The target is a bacterial two-component transcriptional regulator of the winged helix family.

Target sequence: MVDAGDLVIDLGAATVTRAGERVHLTPREWGVLQMLVAHRGRLVTQRQLLQTVWGPAYTEETQYLRVYMGQLRRKLETDPAHPRHLITEAGRGYRFEVPAAGERPSEDR

Starting nanobody binder, numbered sequentially: QVQLVETGGGLVQPGGSLRLSCTASGFTVYFLNMTWYRQAPGKQRELVAVIEALSDRTNYTDSVRGRFTISRDNTKNMVYLQMNSLKPEDTAVYYCNVYGLDSWGQGTQVTVSS

The predicted pose of the binder on its target:
């Protein structure tokens, strides 16, 4: 169970709620989210996400990841254009953040 | 974070069978490509078997095809390797992992000798 303020993520049950409401994720969306949450606070590279979720044949299809991250942000972020949890590390990959109480979101992205 | 624990190894005679188990915590195995690897003494670690995310499609290295079967139990969040018709060259430490990750557990020793 990961409590990220508005988001509560249960990795064992494969469920996520936003502001107390269950959010439906597709299986691929869940695969991506759980990899980021399992490594929260740390970079997960584009290659790692593609290989772990899509498999060995997927090493360069970064466009797929961008689509899925957009979908996840629309479902899970208050403002998808200024994400607080699903952070892009430009040219490298993505990170899931659990903000501390009073932590300000990233603004210059 | 991700935690994978391998069990079920042991000493077995040629032609025998073993079933390895991998208990996963910190994620759900159904959504990821799960693997077994093995490493014999003095050798590089090699991929043995893959079970694909979201399906039951599997693939195997040639030396074990037809003898080993990877499977998973999504209700127990476990991955298995059924090893039949074991040969001395199957002697190795066996590791469970998510394909593409470079962090490894202790593994489980399989020794095939008469």

All structures and binding changes here are computational predictions, not measurements.

What does V98L/Y99K do to the starting design? Both mutations sit in the binder's CDR3 loop, where Val98 rests on the target's Thr52 and Tyr99 lies against its Gln51, Gly55 and Pro56.

Prediction: The pair scores below the start, which remains the working design. Leu98 only grazes the target. Lys99 gains a backbone hydrogen bond to target Thr52 but loses Gly55, and the hydrogen bonds of binder Asn33 rearrange. That disturbance may be the cost, though neither mutation can be singled out.

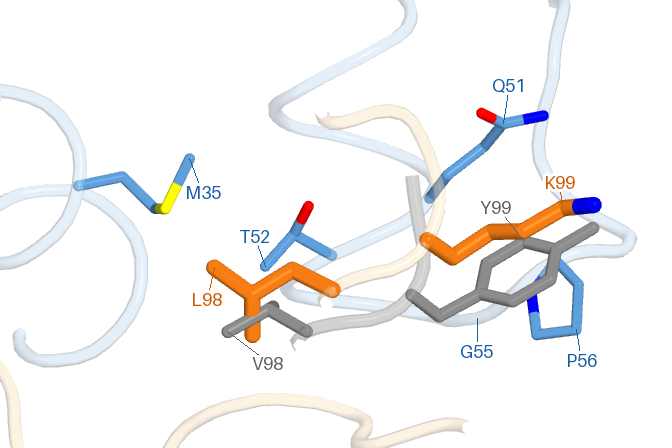
V98L/Y99K, with old side chains in gray, new ones in orange, and target residues, including Gln51, Thr52 and Pro56, in blue. These views use one predicted model apiece and draw its polar contacts as dashes; the description keeps to bonds found in a majority of the models.

How about F27L/F31H in CDR1? Binder Phe27 just brushes the target's Gln34, while Phe31 sits against its Ala14, Pro27 and Trp30.

Prediction: This trial is predicted to boost binding greatly, and it becomes the working design. Leu27 settles against target Gln34, and His31 keeps the Pro27 and Trp30 contacts. Binder Thr28 trades its hydrogen bond to the target's Leu11 backbone for bonds to Trp30 and Gln34. Together, the smaller side chains may let the loop fit this target helix more closely.

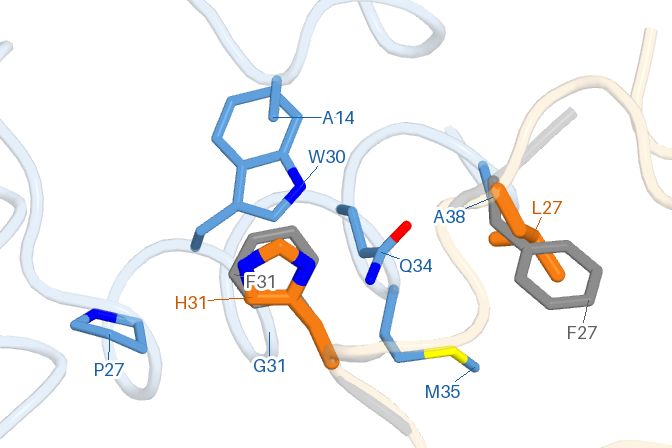
F27L/F31H beside target Ala14, Pro27, Trp30 and Gln34.

What happens with Y99I/G100D? In the working design, Tyr99 leans on target Gln51 and Pro56, and binder Gly100 skims the target's Gln48, Gln51 and Thr52.

Prediction: The pair is predicted to destabilize the complex severely and is dropped. Ile99 keeps both neighbors and makes a backbone hydrogen bond to target Thr52, while Asp100 makes one to Gln48. However, binder Asn33 loses target Val53 and Gly55, and binder Leu101 loses Met35. The local gains seem to come at the expense of the surrounding fit.

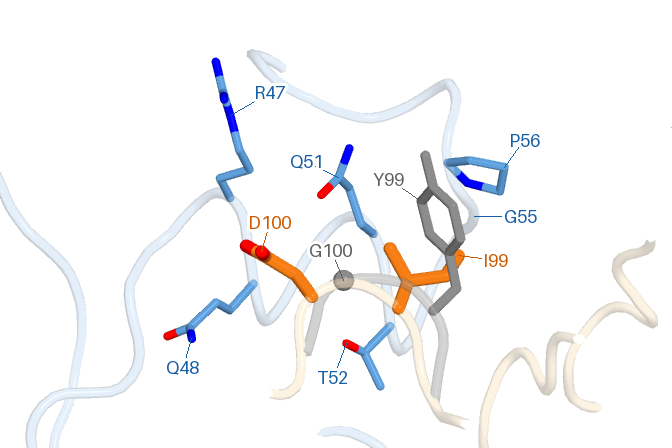
Y99I/G100D with target Gln48, Gln51, Thr52 and Pro56.

How does N33S/G100Q fare? Binder Asn33, in CDR1, hydrogen-bonds to the backbone of target Thr52 and Val53 and touches Gly55. Binder Gly100 makes only glancing contacts.

Prediction: It scores far below the working design. Ser33 bonds to the backbone of target Gln51 and Thr52, and Gln100 also bonds to Gln51. Yet the Val53 bond is gone, and binder Leu101 comes away from target Met35 and Thr52. New hydrogen bonds apparently do not make up for the original arrangement.

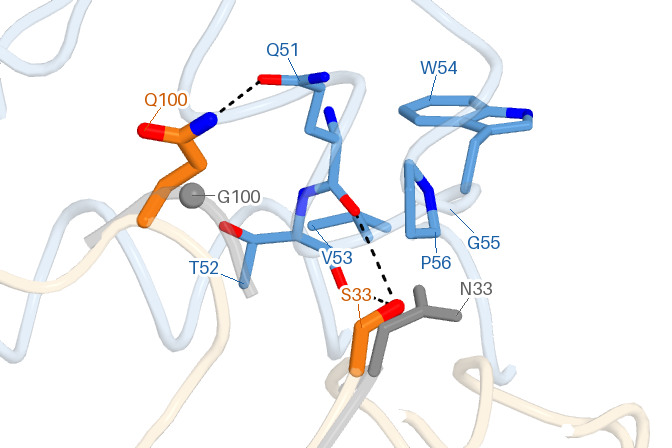
N33S/G100Q along the target stretch from Gln51 to Pro56.

What follows from N33L/L101A? This changes the binder's backbone-binding Asn33 along with Leu101, a CDR3 residue nestled against target Met35, His39 and Thr52.

Prediction: The predicted effect is strongly negative. The binder shifts on the target, Leu33 retains only the backbone-to-backbone bond with target Thr52, and Ala101 has no lasting contact. Leucine's side chain cannot form hydrogen bonds and alanine offers little surface to bury, so either mutation could be responsible.

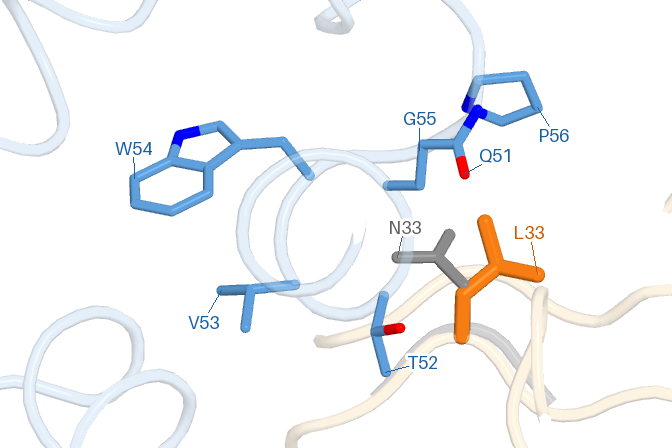
N33L near target Thr52, Val53 and Gly55.

What does H31R do on its own? The binder's His31 ring lies against target Pro27 and Trp30.

Prediction: Arginine is predicted to be very harmful. The binder no longer has a reliable placement, so there are no new contacts to interpret. A compact ring plausibly suits the proline and tryptophan surfaces better than a long, charged chain does.

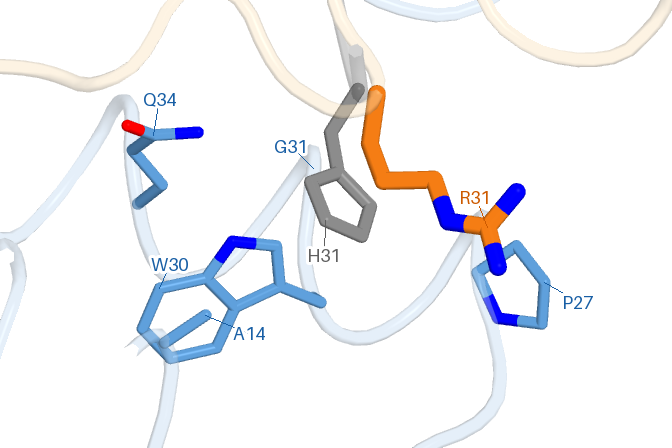
H31R with target Pro27, Trp30 and Gln34.

And L27Q/L32I? Both CDR1 leucines touch target Gln34, and Leu32 also reaches the target's Met35 and Thr52.

Prediction: These mutations are predicted to diminish binding sharply. How this variant would dock is uncertain, so contacts cannot explain the result. Added polarity at binder position 27, branching near the backbone at 32, or both could be involved.

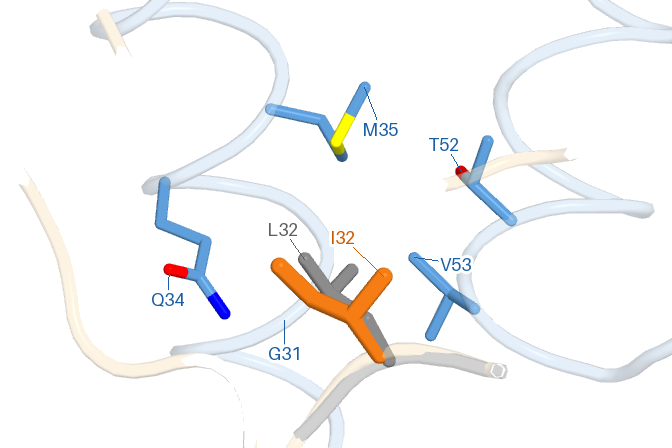
L32I, overlaid on the earlier design's pose, with target Gln34, Met35 and Thr52.

What if G26D puts a side chain at the start of CDR1? Binder Gly26 has only faint contact with target Leu11 and Ala38.

Prediction: The mutation is predicted to stabilize the complex and joins the working design. Asp26 now rests against target Leu11, although binder Val2 loses its contact with Ala38. The benefit may come from reaching a surface that glycine leaves mostly uncovered.

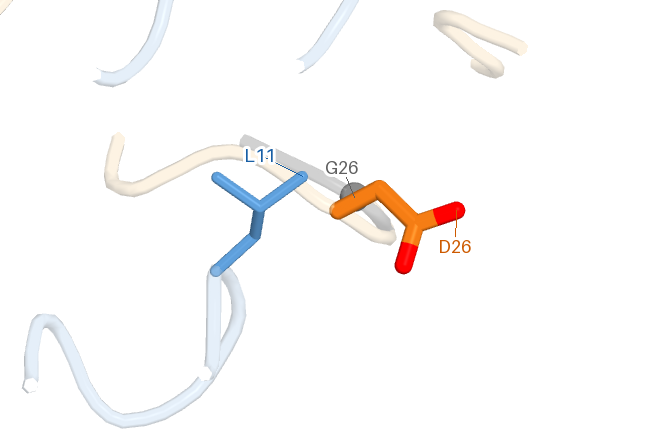
G26D next to target Leu11.

Does D26E change anything? It lengthens the binder's acidic side chain, which touches target Leu11, by one carbon.

Prediction: The swap is predicted to be harmless, scoring about level with the working design, so Asp26 stays. Glu26 keeps the Leu11 contact and adds a salt bridge to target Arg40. The attraction may be offset by the cost of shedding water and restraining a longer side chain.

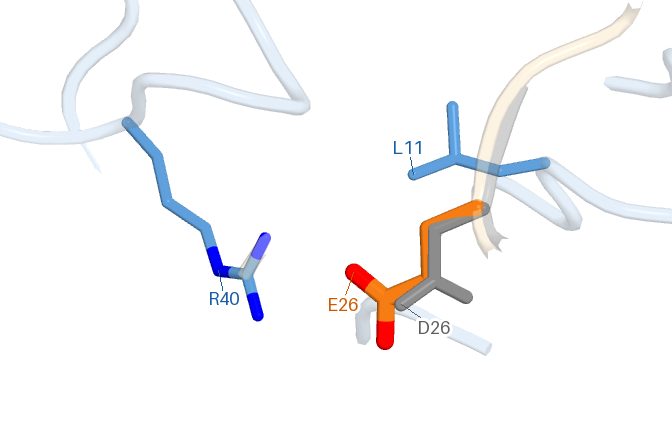
D26E with target Leu11 and Arg40.

Where does N33S/L54F land? Binder Asn33 holds the target backbone at Thr52 and Val53, while Leu54, in CDR2, sits against target Pro27 and Arg28.

Prediction: It scores far below the working design. Phe54 keeps the same partners, but Ser33 loses target Val53 and Gly55, and binder Leu101 parts from Met35 and Thr52. The earlier Ser33 variant shows these losses too, which casts suspicion on the shorter serine without isolating it.

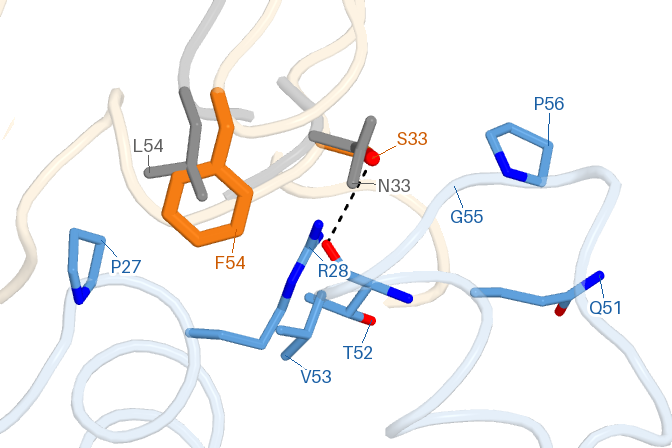
N33S/L54F with target Pro27, Arg28, Thr52 and Val53.

What about N33G/Y99L? Binder Asn33 and Tyr99 both make backbone-to-backbone hydrogen bonds with target Thr52 and touch Gly55, and the tyrosine also covers Gln51 and Pro56.

Prediction: The combination is predicted to be highly harmful, and no dependable binding arrangement emerges. One possible reason is that it removes two side chains that meet the same target segment, while glycine also loosens the binder's loop.

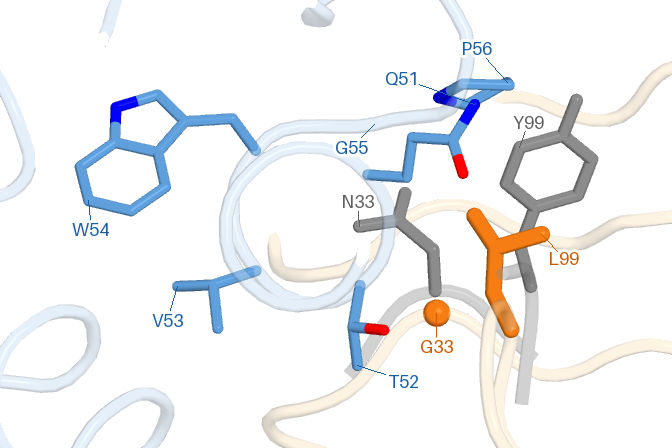
N33G/Y99L beside target Gln51, Thr52, Gly55 and Pro56.

How does the complex respond to L54T/Y99D? Binder Leu54 contacts target Pro27 and Arg28, and binder Tyr99 spans target Gln51, Gly55 and Pro56.

Prediction: The predicted effect is negative and large. The binder's position is too uncertain for contacts to be read. Both replacements are smaller and more polar, so they probably cover the two target prolines less well.

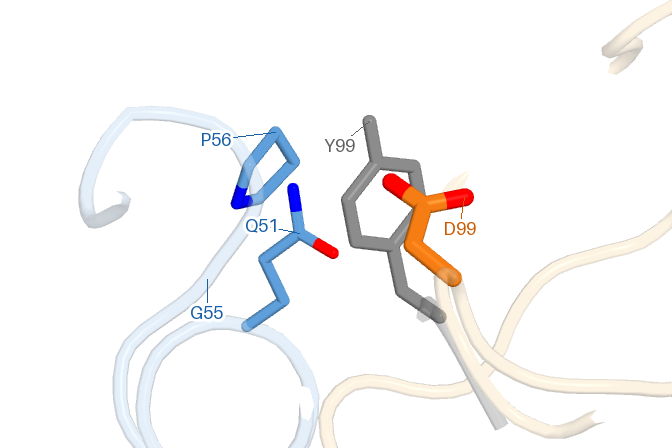
Y99D, superimposed on the earlier design's pose, with target Gln51, Gly55 and Pro56.

What does L54A do alone? The binder side chain facing target Pro27 and Arg28 becomes a single methyl group.

Prediction: Alanine is predicted to diminish binding greatly. It scarcely reaches target Pro27 and no longer meets Arg28, and over in CDR3, binder Leu101 loses target Met35 and Thr52. This suggests that Leu54 helps seat the whole binder as well as covering its own patch.

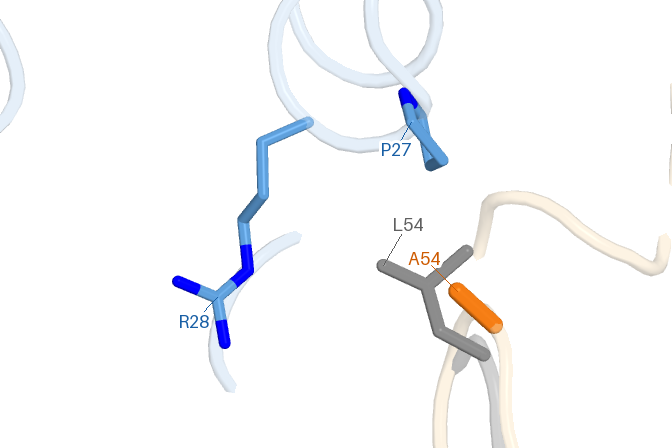
L54A facing target Pro27 and Arg28.

What comes of T28S/L54I? Binder Thr28 hydrogen-bonds to target Trp30 and Gln34, and binder Leu54 rests on target Pro27 and Arg28.

Prediction: The pair scores below the working design. Ile54 keeps both neighbors, but Ser28 retains only a backbone hydrogen bond to target Gln34. Threonine's methyl group may help aim its hydroxyl, although isoleucine's different shape could also contribute.

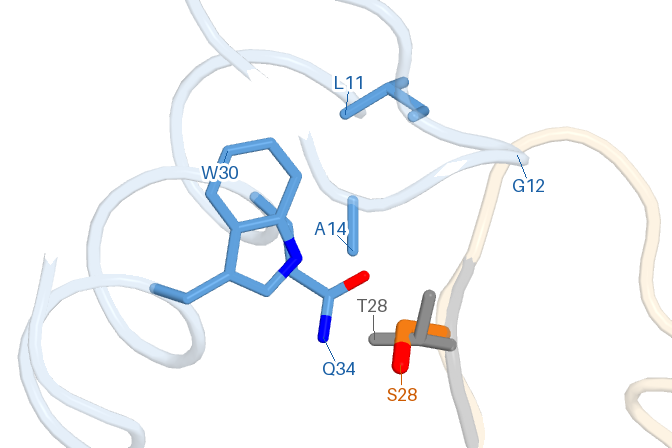
T28S among target Leu11, Trp30 and Gln34.

And L54Y? An aromatic ring replaces the binder leucine that touches target Pro27 and Arg28.

Prediction: Tyrosine is predicted to destabilize the complex severely, leaving no trustworthy docked structure to inspect. Since alanine also does poorly here, the site seems to favor a nonpolar side chain of about leucine's size.

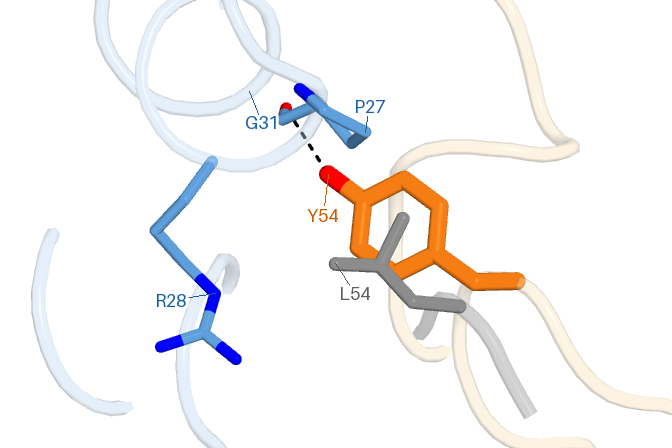
L54Y near target Pro27, Arg28 and Gly31.

What is the effect of L32V? Binder Leu32 lies against target Gln34, Met35 and Thr52.

Prediction: The predicted effect is roughly neutral, and the working design keeps leucine. Val32 gives up target Gln34 but holds Met35 and Thr52, suggesting that this position's contact with Gln34 is dispensable.

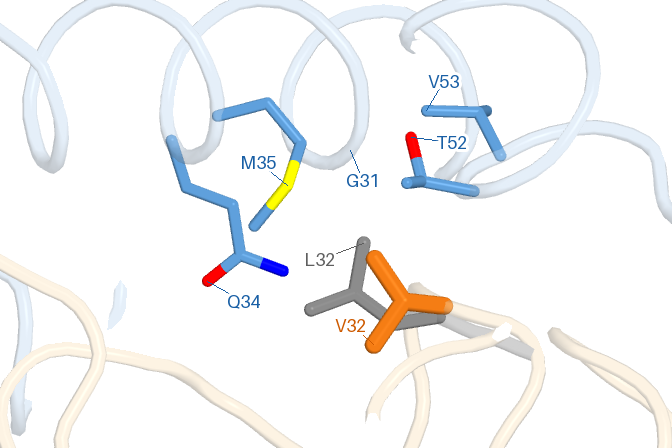
L32V with target Gln34, Met35 and Thr52.

The best design overall carries G26D/F27L/F31H. It scores far above the start, and its interface is predicted with confidence.

Final sequence: QVQLVETGGGLVQPGGSLRLSCTASDLTVYHLNMTWYRQAPGKQRELVAVIEALSDRTNYTDSVRGRFTISRDNTKNMVYLQMNSLKPEDTAVYYCNVYGLDSWGQGTQVTVSS

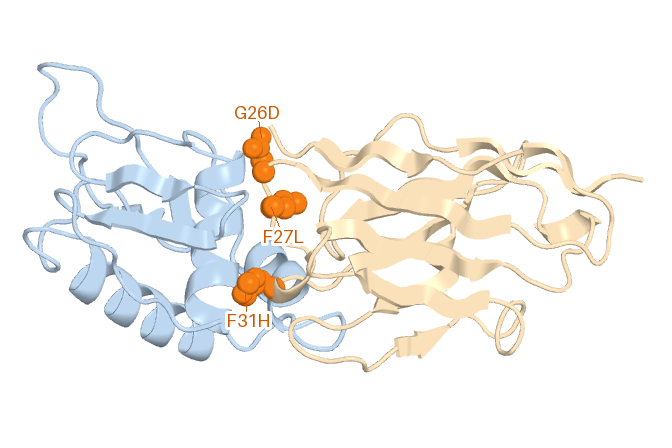
The final complex, with the target in pale blue, the binder in pale orange and the G26D/F27L/F31H side chains as orange spheres.

For this target, the predictions favor a CDR1 that fits closely along the helix bearing Pro27, Trp30 and Gln34. On the binder, that means Leu27 and His31, which score above two phenylalanines as a pair, with Thr28 supplying hydrogen bonds. Binder position 26 does better with aspartate or glutamate against target Leu11 than with glycine, and position 32 accepts leucine or valine against target Met35 and Thr52.

They also favor a medium-sized nonpolar residue, Leu54, against target Pro27 and Arg28. Around target Thr52, the preferred binder uses Asn33 to hydrogen-bond to the backbone, the Tyr99 ring to cover Gln51 and Pro56, and Val98 and Leu101 for nonpolar packing. The evidence for these four binder residues is less direct, because none is mutated alone.

The clearest things to avoid in the binder are arginine at 31 and alanine or tyrosine at 54. Every pair that replaces Asn33, Tyr99 or Gly100 also scores lower, even when it adds hydrogen bonds, so the predictions favor preserving the existing fit over gaining polar contacts at its expense.